# Side-chain changes in a minibinder against a GNAT family N-acetyltransferase

The target is a GNAT family N-acetyltransferase from *Vagococcus carniphilus*, or possibly one domain of it. Its site spans several β-strands, the adjoining loops and one face of a helix. The binder is a 67-residue minibinder whose first and last strands pair with the target's backbone.

Target sequence: MITTLPIEEKNNFHLVVIVEGEVVGTLMLSRTNQTTMRIEQVAISKKVQGQGLGVTLIEYAEEFSSELGFQYIFLTGRESAWSFYEKLGYQGNDVVEMNGTIRIKEFNKIIRVKEMETNG

Starting binder sequence: MERIRIQVYQDDEERGRYRRVAEVDLGDDDDDVFEIRLLRVKRVSDDQLRVVVRNADGTTRPALLEF

The two are predicted to dock like this:
């Protein structure tokens, strides 16, 4: 398989943020297992100054995942984005890895199922 | 950011393209009612992702986004 293992998980989702008819942000969601979604390929247009639209995009990804029943989100964050994810409530692990010359960390967050909040 | 829309797509195996499965409109959209369809998302470098959409008028528009 050219896409070998991940293509069989047909639950990949692509989110796009559109402002005034222009795509200015995107990410991909991939299912790791029944309770865990992974955010990948977060990309934002430099034109929009990132922080407001990036927050909106991640928060919607969390809401979407929660509505599908997921409890956890994982992602890999470049050093330049660590503060962004921390401000969104993600917990970075202690292990710093390298991707080429760029430092990366894994992050996770417990998200809540929307119906669980309603039942609470 | 008054005219924000988020769309969610999933692969449509029967058609070999993306199928929209969710959409939310945020803010005011007072003069642009537009239909956009995701065609392609591709990483083009270590730092960049290329997204291609089709507008309602049939034209395609690329966007270059940064990680």
């Amino acid at each position: 398989m050219i896409t070998t293992l991940p293509i069989e998980e047909k639950n990949n989702f692509h989110l796009v943020v559109i402002v005034e008819g222009e795509v200015v942000g995107t990410l991909m969601l991939s299912r790791t297992n029944q309770t865990t979604m992974r955010i990948e390929q977060v990309a934002i247009s430099k034109k929009v100054q990132g922080q407001g639209l990036g927050v909106t995009l991640i928060e919607y990804a969390e809401e979407f995942s929660s509505e599908l029943g997921f409890q956890y989100i994982f992602l890999t964050g470049r050093e330049s984005a660590w503060s962004f994810y921390e401000k969104l409530g993600y917990q970075g692990n202690d292990v710093v890895e390298m991707n080429g010359t760029i430092r990366i960390k894994e992050f996770n967050k417990i998200i809540r199922v929307k119906e669980m909040e309603t039942n609470g | 950011m008054e005219r924000i829309r988020i769309q969610v797509y999933q692969d449509d195996e029967e058609r070999g393209r993306y199928r929209r499965v969710a959409e939310v409109d945020l803010g005011d959209d007072d003069d642009d009612v537009f239909e956009i369809r995701l065609l392609r998302v591709k990483r083009v470098s270590d730092d960049q992702l290329r997204v291609v959409v089709r507008n309602a008028d049939g034209t395609t528009r690329p966007a270059l986004l940064e990680f």

All structures and binding effects described here come from computation, not measurement. Each trial alters the best design so far, called the reference, and is compared with it.

## The first strand and the surface around target Gly21

In trial 1, F34Y does essentially nothing to predicted binding. Binder Phe34, in a loop, rests against target Ile18, Glu20 and Gly21, whereas tyrosine finds no stable partner. The ring's contacts therefore seem to contribute little, and the reference is unchanged.

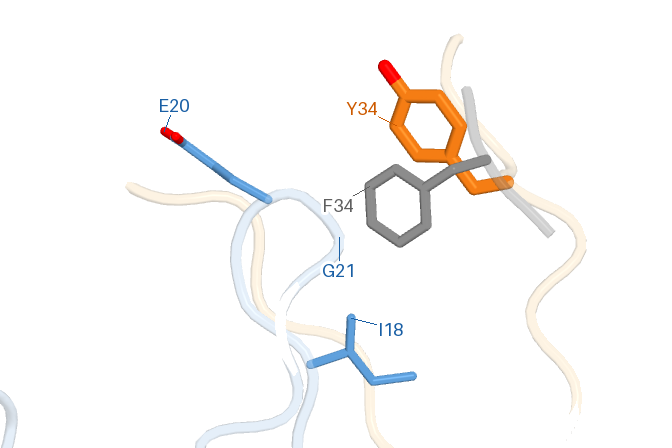
F34Y beside target Ile18, Glu20 and Gly21, with the old side chain in gray, the new one in orange and target residues in blue. Here and below, any dashes link polar atoms that lie close in one sampled model; only those that persist from model to model count as bonds in the text.

With D11E in trial 2, the complex is expected to form about as readily. Binder Asp11, on the first strand, only grazes target Asn12, while glutamate at this position makes a backbone hydrogen bond to target Asn11. The bond brings no evident benefit, and the change is set aside.

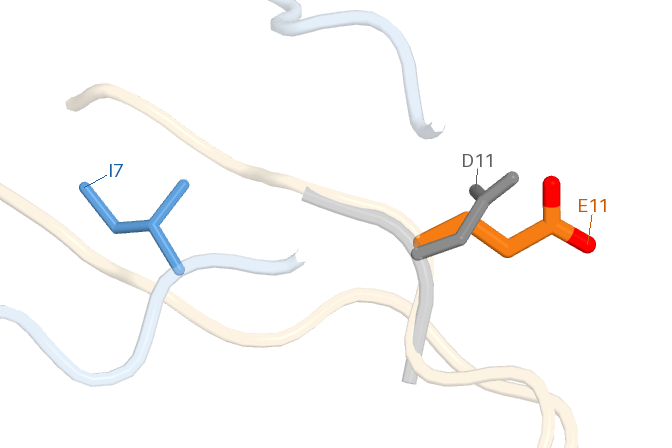
D11E, shown with target Ile7.

Introduced together in trial 3, Y9H and R61W severely impair modelled binding. In the reference, binder Tyr9 pairs its backbone with target His14 and lies against target Val16, and Arg61, on the binder's last strand, hydrogen-bonds to the backbone of target Gly21. The variant cannot be placed reliably, so its contacts are unknown and neither change can be singled out. Both are discarded.

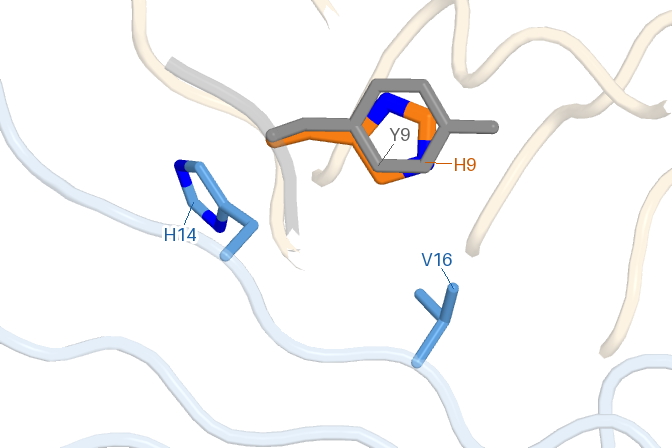
Y9H, shown with target His14 and Val16.

Trial 4 combines D11E with N55R and improves predicted binding. Binder Glu11 repeats its bond to target Asn11. On the binder's fourth strand, Asn55 has no lasting contact, but the longer arginine just reaches target Gly21 and Glu22, where its positive charge may suit the acid. Because D11E alone is neutral, the gain probably comes from Arg55, alone or together with Glu11. Both changes enter the reference.

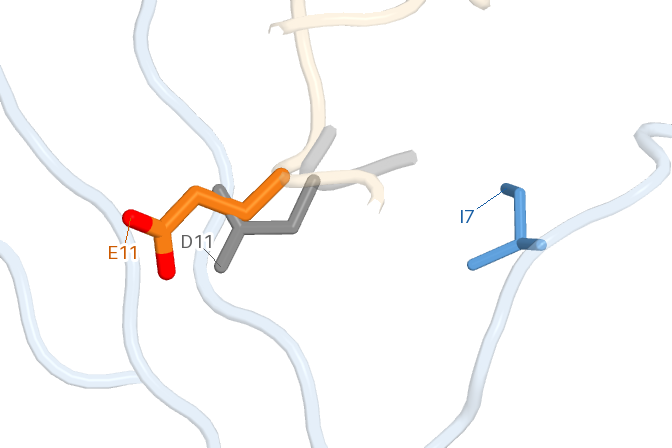
D11E, shown with target Ile7.

## The binder's termini and third strand

With R3A and I4E in trial 5, the complex is predicted to form less readily. Position 3, in the binder's N-terminal loop, touches the target only lightly as either arginine or alanine. Binder Ile4 lies against Leu53 of the target helix, whereas Glu4 contacts target Val19 and hydrogen-bonds to the backbones of target Ile18 and Glu20. Binder Ile36 also loses target Ile18. A charge may be unwelcome in this largely nonpolar patch, but the changes are not tested separately, and neither is kept.

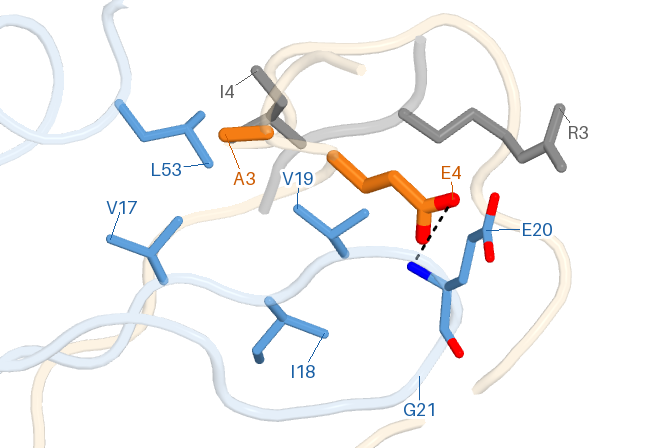
R3A and I4E near target Ile18, Val19, Glu20 and Leu53.

Introduced in trial 6, F67M strengthens modelled binding. The binder's C-terminal Phe67 covers target Gln41 and Ala43, and methionine retains only Gln41. However, binder Leu49 now also reaches target Gln41, and binder Arg55 forms a salt bridge with target Glu22. The flexible, still hydrophobic side chain may let the binder settle more closely. Met67 is carried forward.

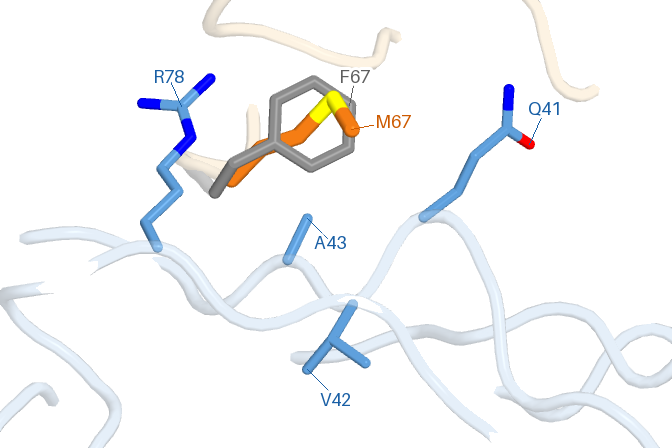
F67M, shown with target Gln41, Val42, Ala43 and Arg78.

The computed effect of I36V, in trial 7, is to improve binding. On the binder's third strand, both isoleucine and valine meet target Ile18, while binder Arg5 loses its packing against that residue. The contacts do not explain the gain. Val36 joins the reference.

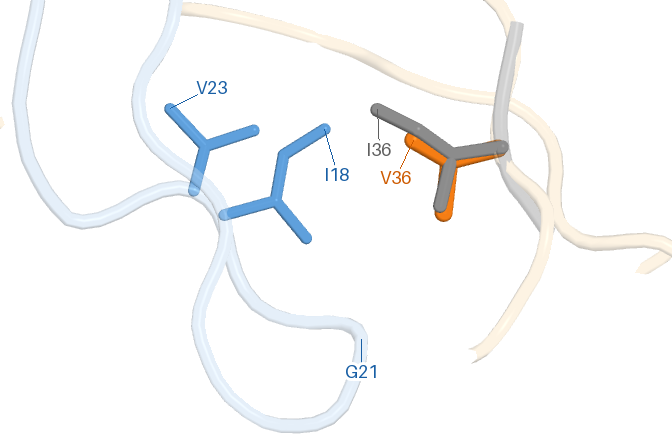
I36V near target Ile18, Gly21 and Val23.

If the binder undergoes M67D, as in trial 8, the complex is expected to form much less readily. Binder Met67 lies against target Gln41, but aspartate holds no steady contact, and the salt bridge from binder Asp47 to target Arg78 disappears. Since phenylalanine and methionine both fare better, the position appears to need nonpolar bulk that a short acid cannot supply. Met67 stays.

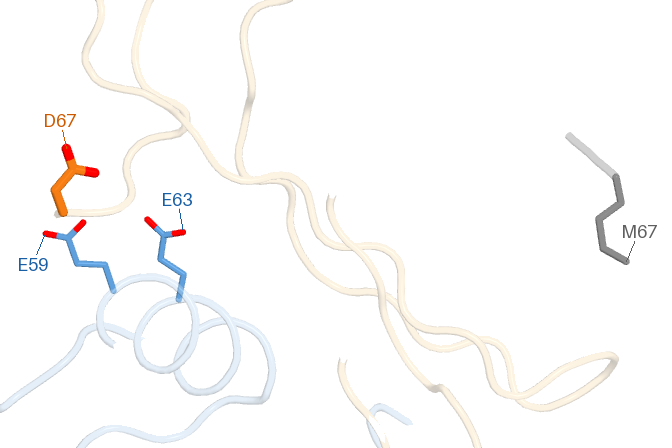
M67D with target Glu59 and Glu63, the old binder overlaid on the new pose.

Introduced together in trial 9, R3G and I4L improve predicted binding. Where binder Arg3 only brushes the target, Gly3 pairs its backbone with target Glu20. Leu4 sits more loosely on target Leu53 than Ile4 does, but binder Met1 now meets target Val19 and Leu53, and binder Arg5 regains target Ile18. Glycine's flexibility may help the terminus lie along the target, although credit cannot be divided between the changes. Both are retained.

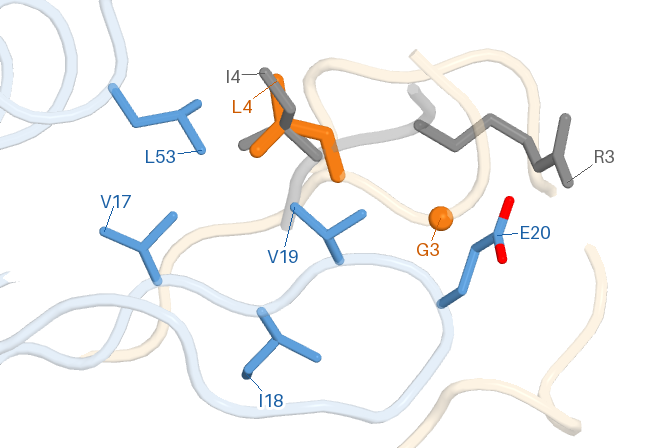
R3G and I4L near target Val17, Ile18, Val19, Glu20 and Leu53.

## The binder's sheet face and last strand

In trial 10, Y9L with L49H greatly reduces modelled binding. Binder Leu9 preserves the tyrosine's backbone pairing with target His14 and its contact with target Val16. On the binder's fourth strand, Leu49 covers target Gln41 and Ala43, but histidine keeps only Gln41. Nearby, binder Ala63, Leu65 and Met67 lose target Val23, Ile44 and Gln41, respectively. This suggests that the polar ring disturbs a nonpolar cluster, though Y9L may also contribute. Neither change is adopted.

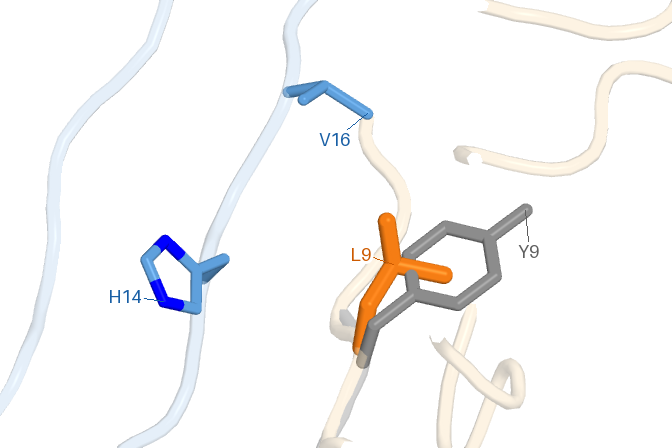
Y9L beside target His14 and Val16.

With V41T in trial 11, the complex is predicted to form far less readily. Binder Val41, on the third strand, makes only slight contact with target His14, and the threonine variant has no dependable binding pose. So faint a contact does not account for the loss, although a hydroxyl in place of a methyl group could disturb local packing. Val41 remains.

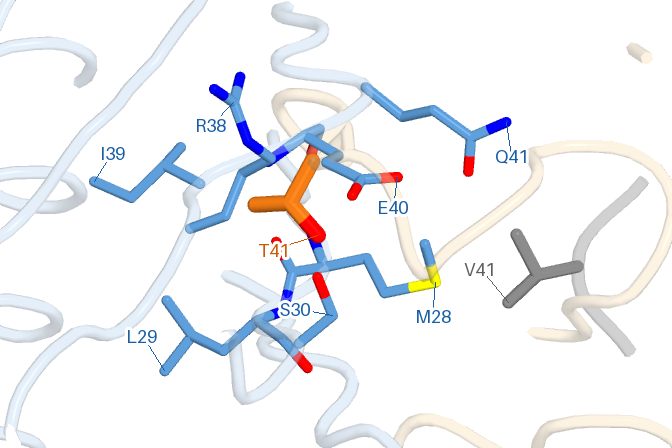
V41T with target Met28, Ser30, Arg38, Glu40 and Gln41, the variant overlaid on the earlier design's pose.

Introduced in trial 12, E66Q has no appreciable effect on computed binding. Glutamate and glutamine on the binder's last strand both pair with the backbone of target Ile44 and lie against target Lys46. The negative charge thus seems dispensable, and the reference keeps Glu66.

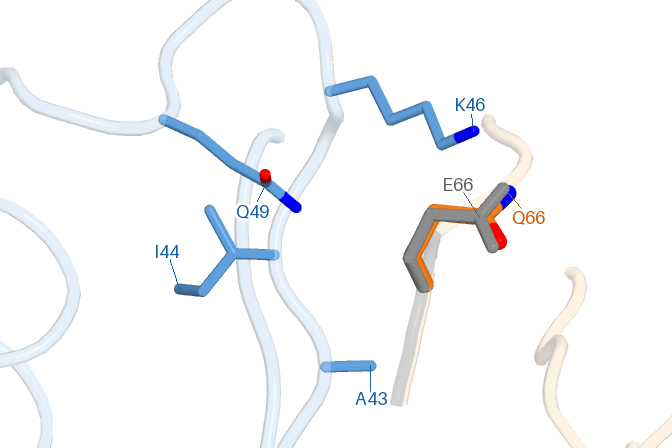
E66Q near target Ala43, Ile44, Lys46 and Gln49.

In trial 13, L49D alone sharply reduces predicted binding. Binder Leu49 rests on target Gln41 and Ala43, whereas aspartate only skims target Thr26 and Gln41. As in the His49 variant, binder Ala63 and Leu65 lose target Val23 and Ile44. Both results fit a need for a hydrophobic side chain that supports the neighboring last strand. Leu49 is kept.

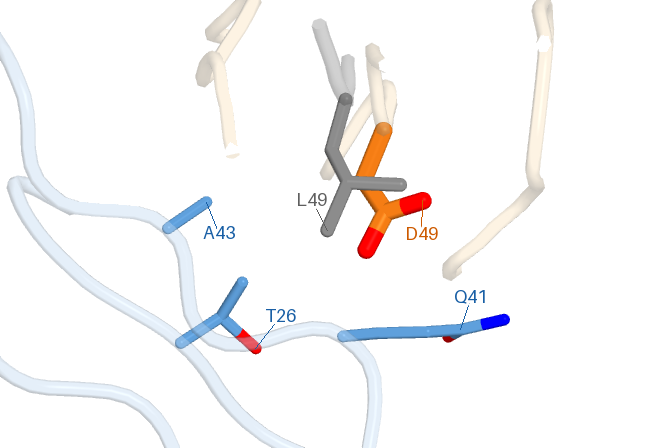
L49D, shown with target Thr26, Gln41 and Ala43.

## The regions facing target Glu20 and Arg78

With E2P in trial 14, the complex is expected to form about as readily. Binder Glu2 lies against target Glu20 and pairs with its backbone. Proline, which lacks an amide hydrogen, only grazes target Val19 and Glu20, while binder Leu4 closes onto target Leu53, perhaps in compensation. The reference stands.

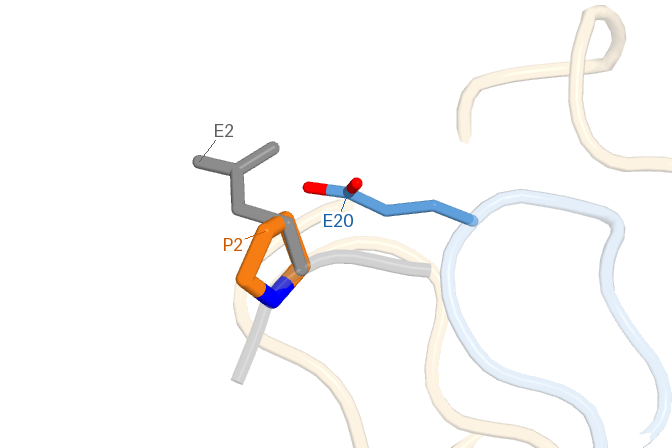
E2P beside target Glu20.

Introduced in trial 15, D47E leaves modelled binding essentially unchanged. Asp47, in a binder loop, forms a salt bridge with target Arg78, but the longer glutamate has no persistent partner. The bridge apparently adds little, and the change is not taken up.

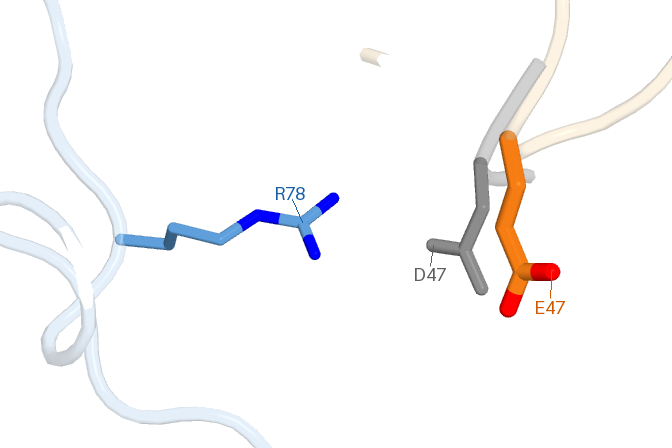
D47E, shown with target Arg78.

In trial 16, G3K with V53M greatly weakens predicted binding. Binder Lys3 keeps the glycine's backbone pairing with target Glu20, and Met53, on the binder's fourth strand, contacts target Val23 as valine does. Elsewhere, binder Arg5 and Val36 lose target Ile18, and binder Ile6 loses target Thr56. Added bulk may push the binder out of position, but either change could be responsible. Both are dropped.

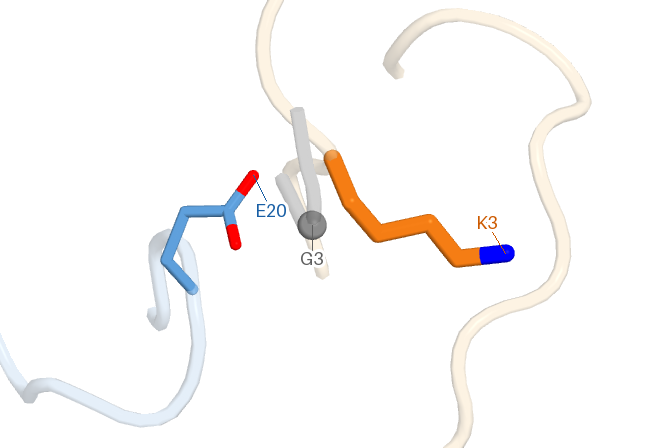
G3K beside target Glu20.

## What the target wants from a binder

The best design is the reference established in trial 9, carrying R3G, I4L, D11E, I36V, N55R and F67M. Its interface is modelled with confidence, and its predicted binding is far better than that of the starting design.

Final binder sequence: MEGLRIQVYQEDEERGRYRRVAEVDLGDDDDDVFEVRLLRVKRVSDDQLRVVVRRADGTTRPALLEM

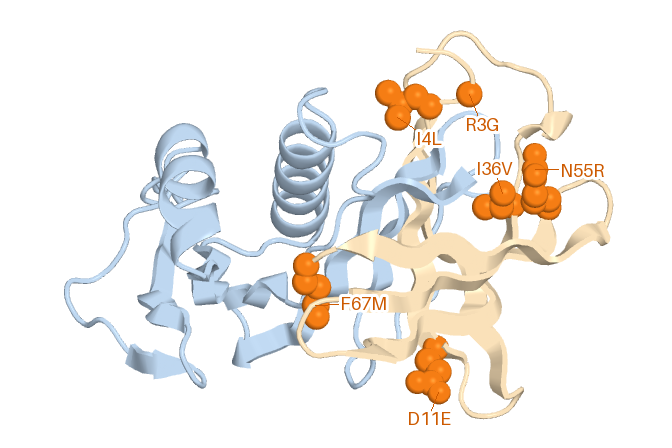
The final complex, with the target in pale blue, the binder in pale orange and side chains that differ from the start as orange spheres.

The predictions favor a binder that pairs with the target's backbone in two places. Binder Gly3, Arg5, Gln7 and Tyr9 run along target Glu20, Ile18, Val16 and His14, while binder position 66, as glutamate or glutamine, pairs with target Ile44. Binder Ile6, Val8 and Val24 meet Tyr60 of the target helix, and binder Leu65 spans target Val23 to Thr26 and Ala43 to Ser45, although these four binder positions are not varied.

Among the binder side chains tested, the predictions favor leucine at 49 and methionine at 67 against target Gln41, valine at 36 against target Ile18, and arginine at 55 facing target Glu22. Glycine at 3 and leucine at 4 are favored as a pair. Binder positions 2, 11, 34, 47 and 66 tolerate the substitutions tried, so a single peripheral hydrogen bond or salt bridge appears to matter less than nonpolar fit.

The predictions argue against aspartate at binder position 49 or 67 and against threonine at 41. The combinations Y9H with R61W, R3A with I4E, Y9L with L49H, and G3K with V53M are also disfavored, though the share of each change is unresolved.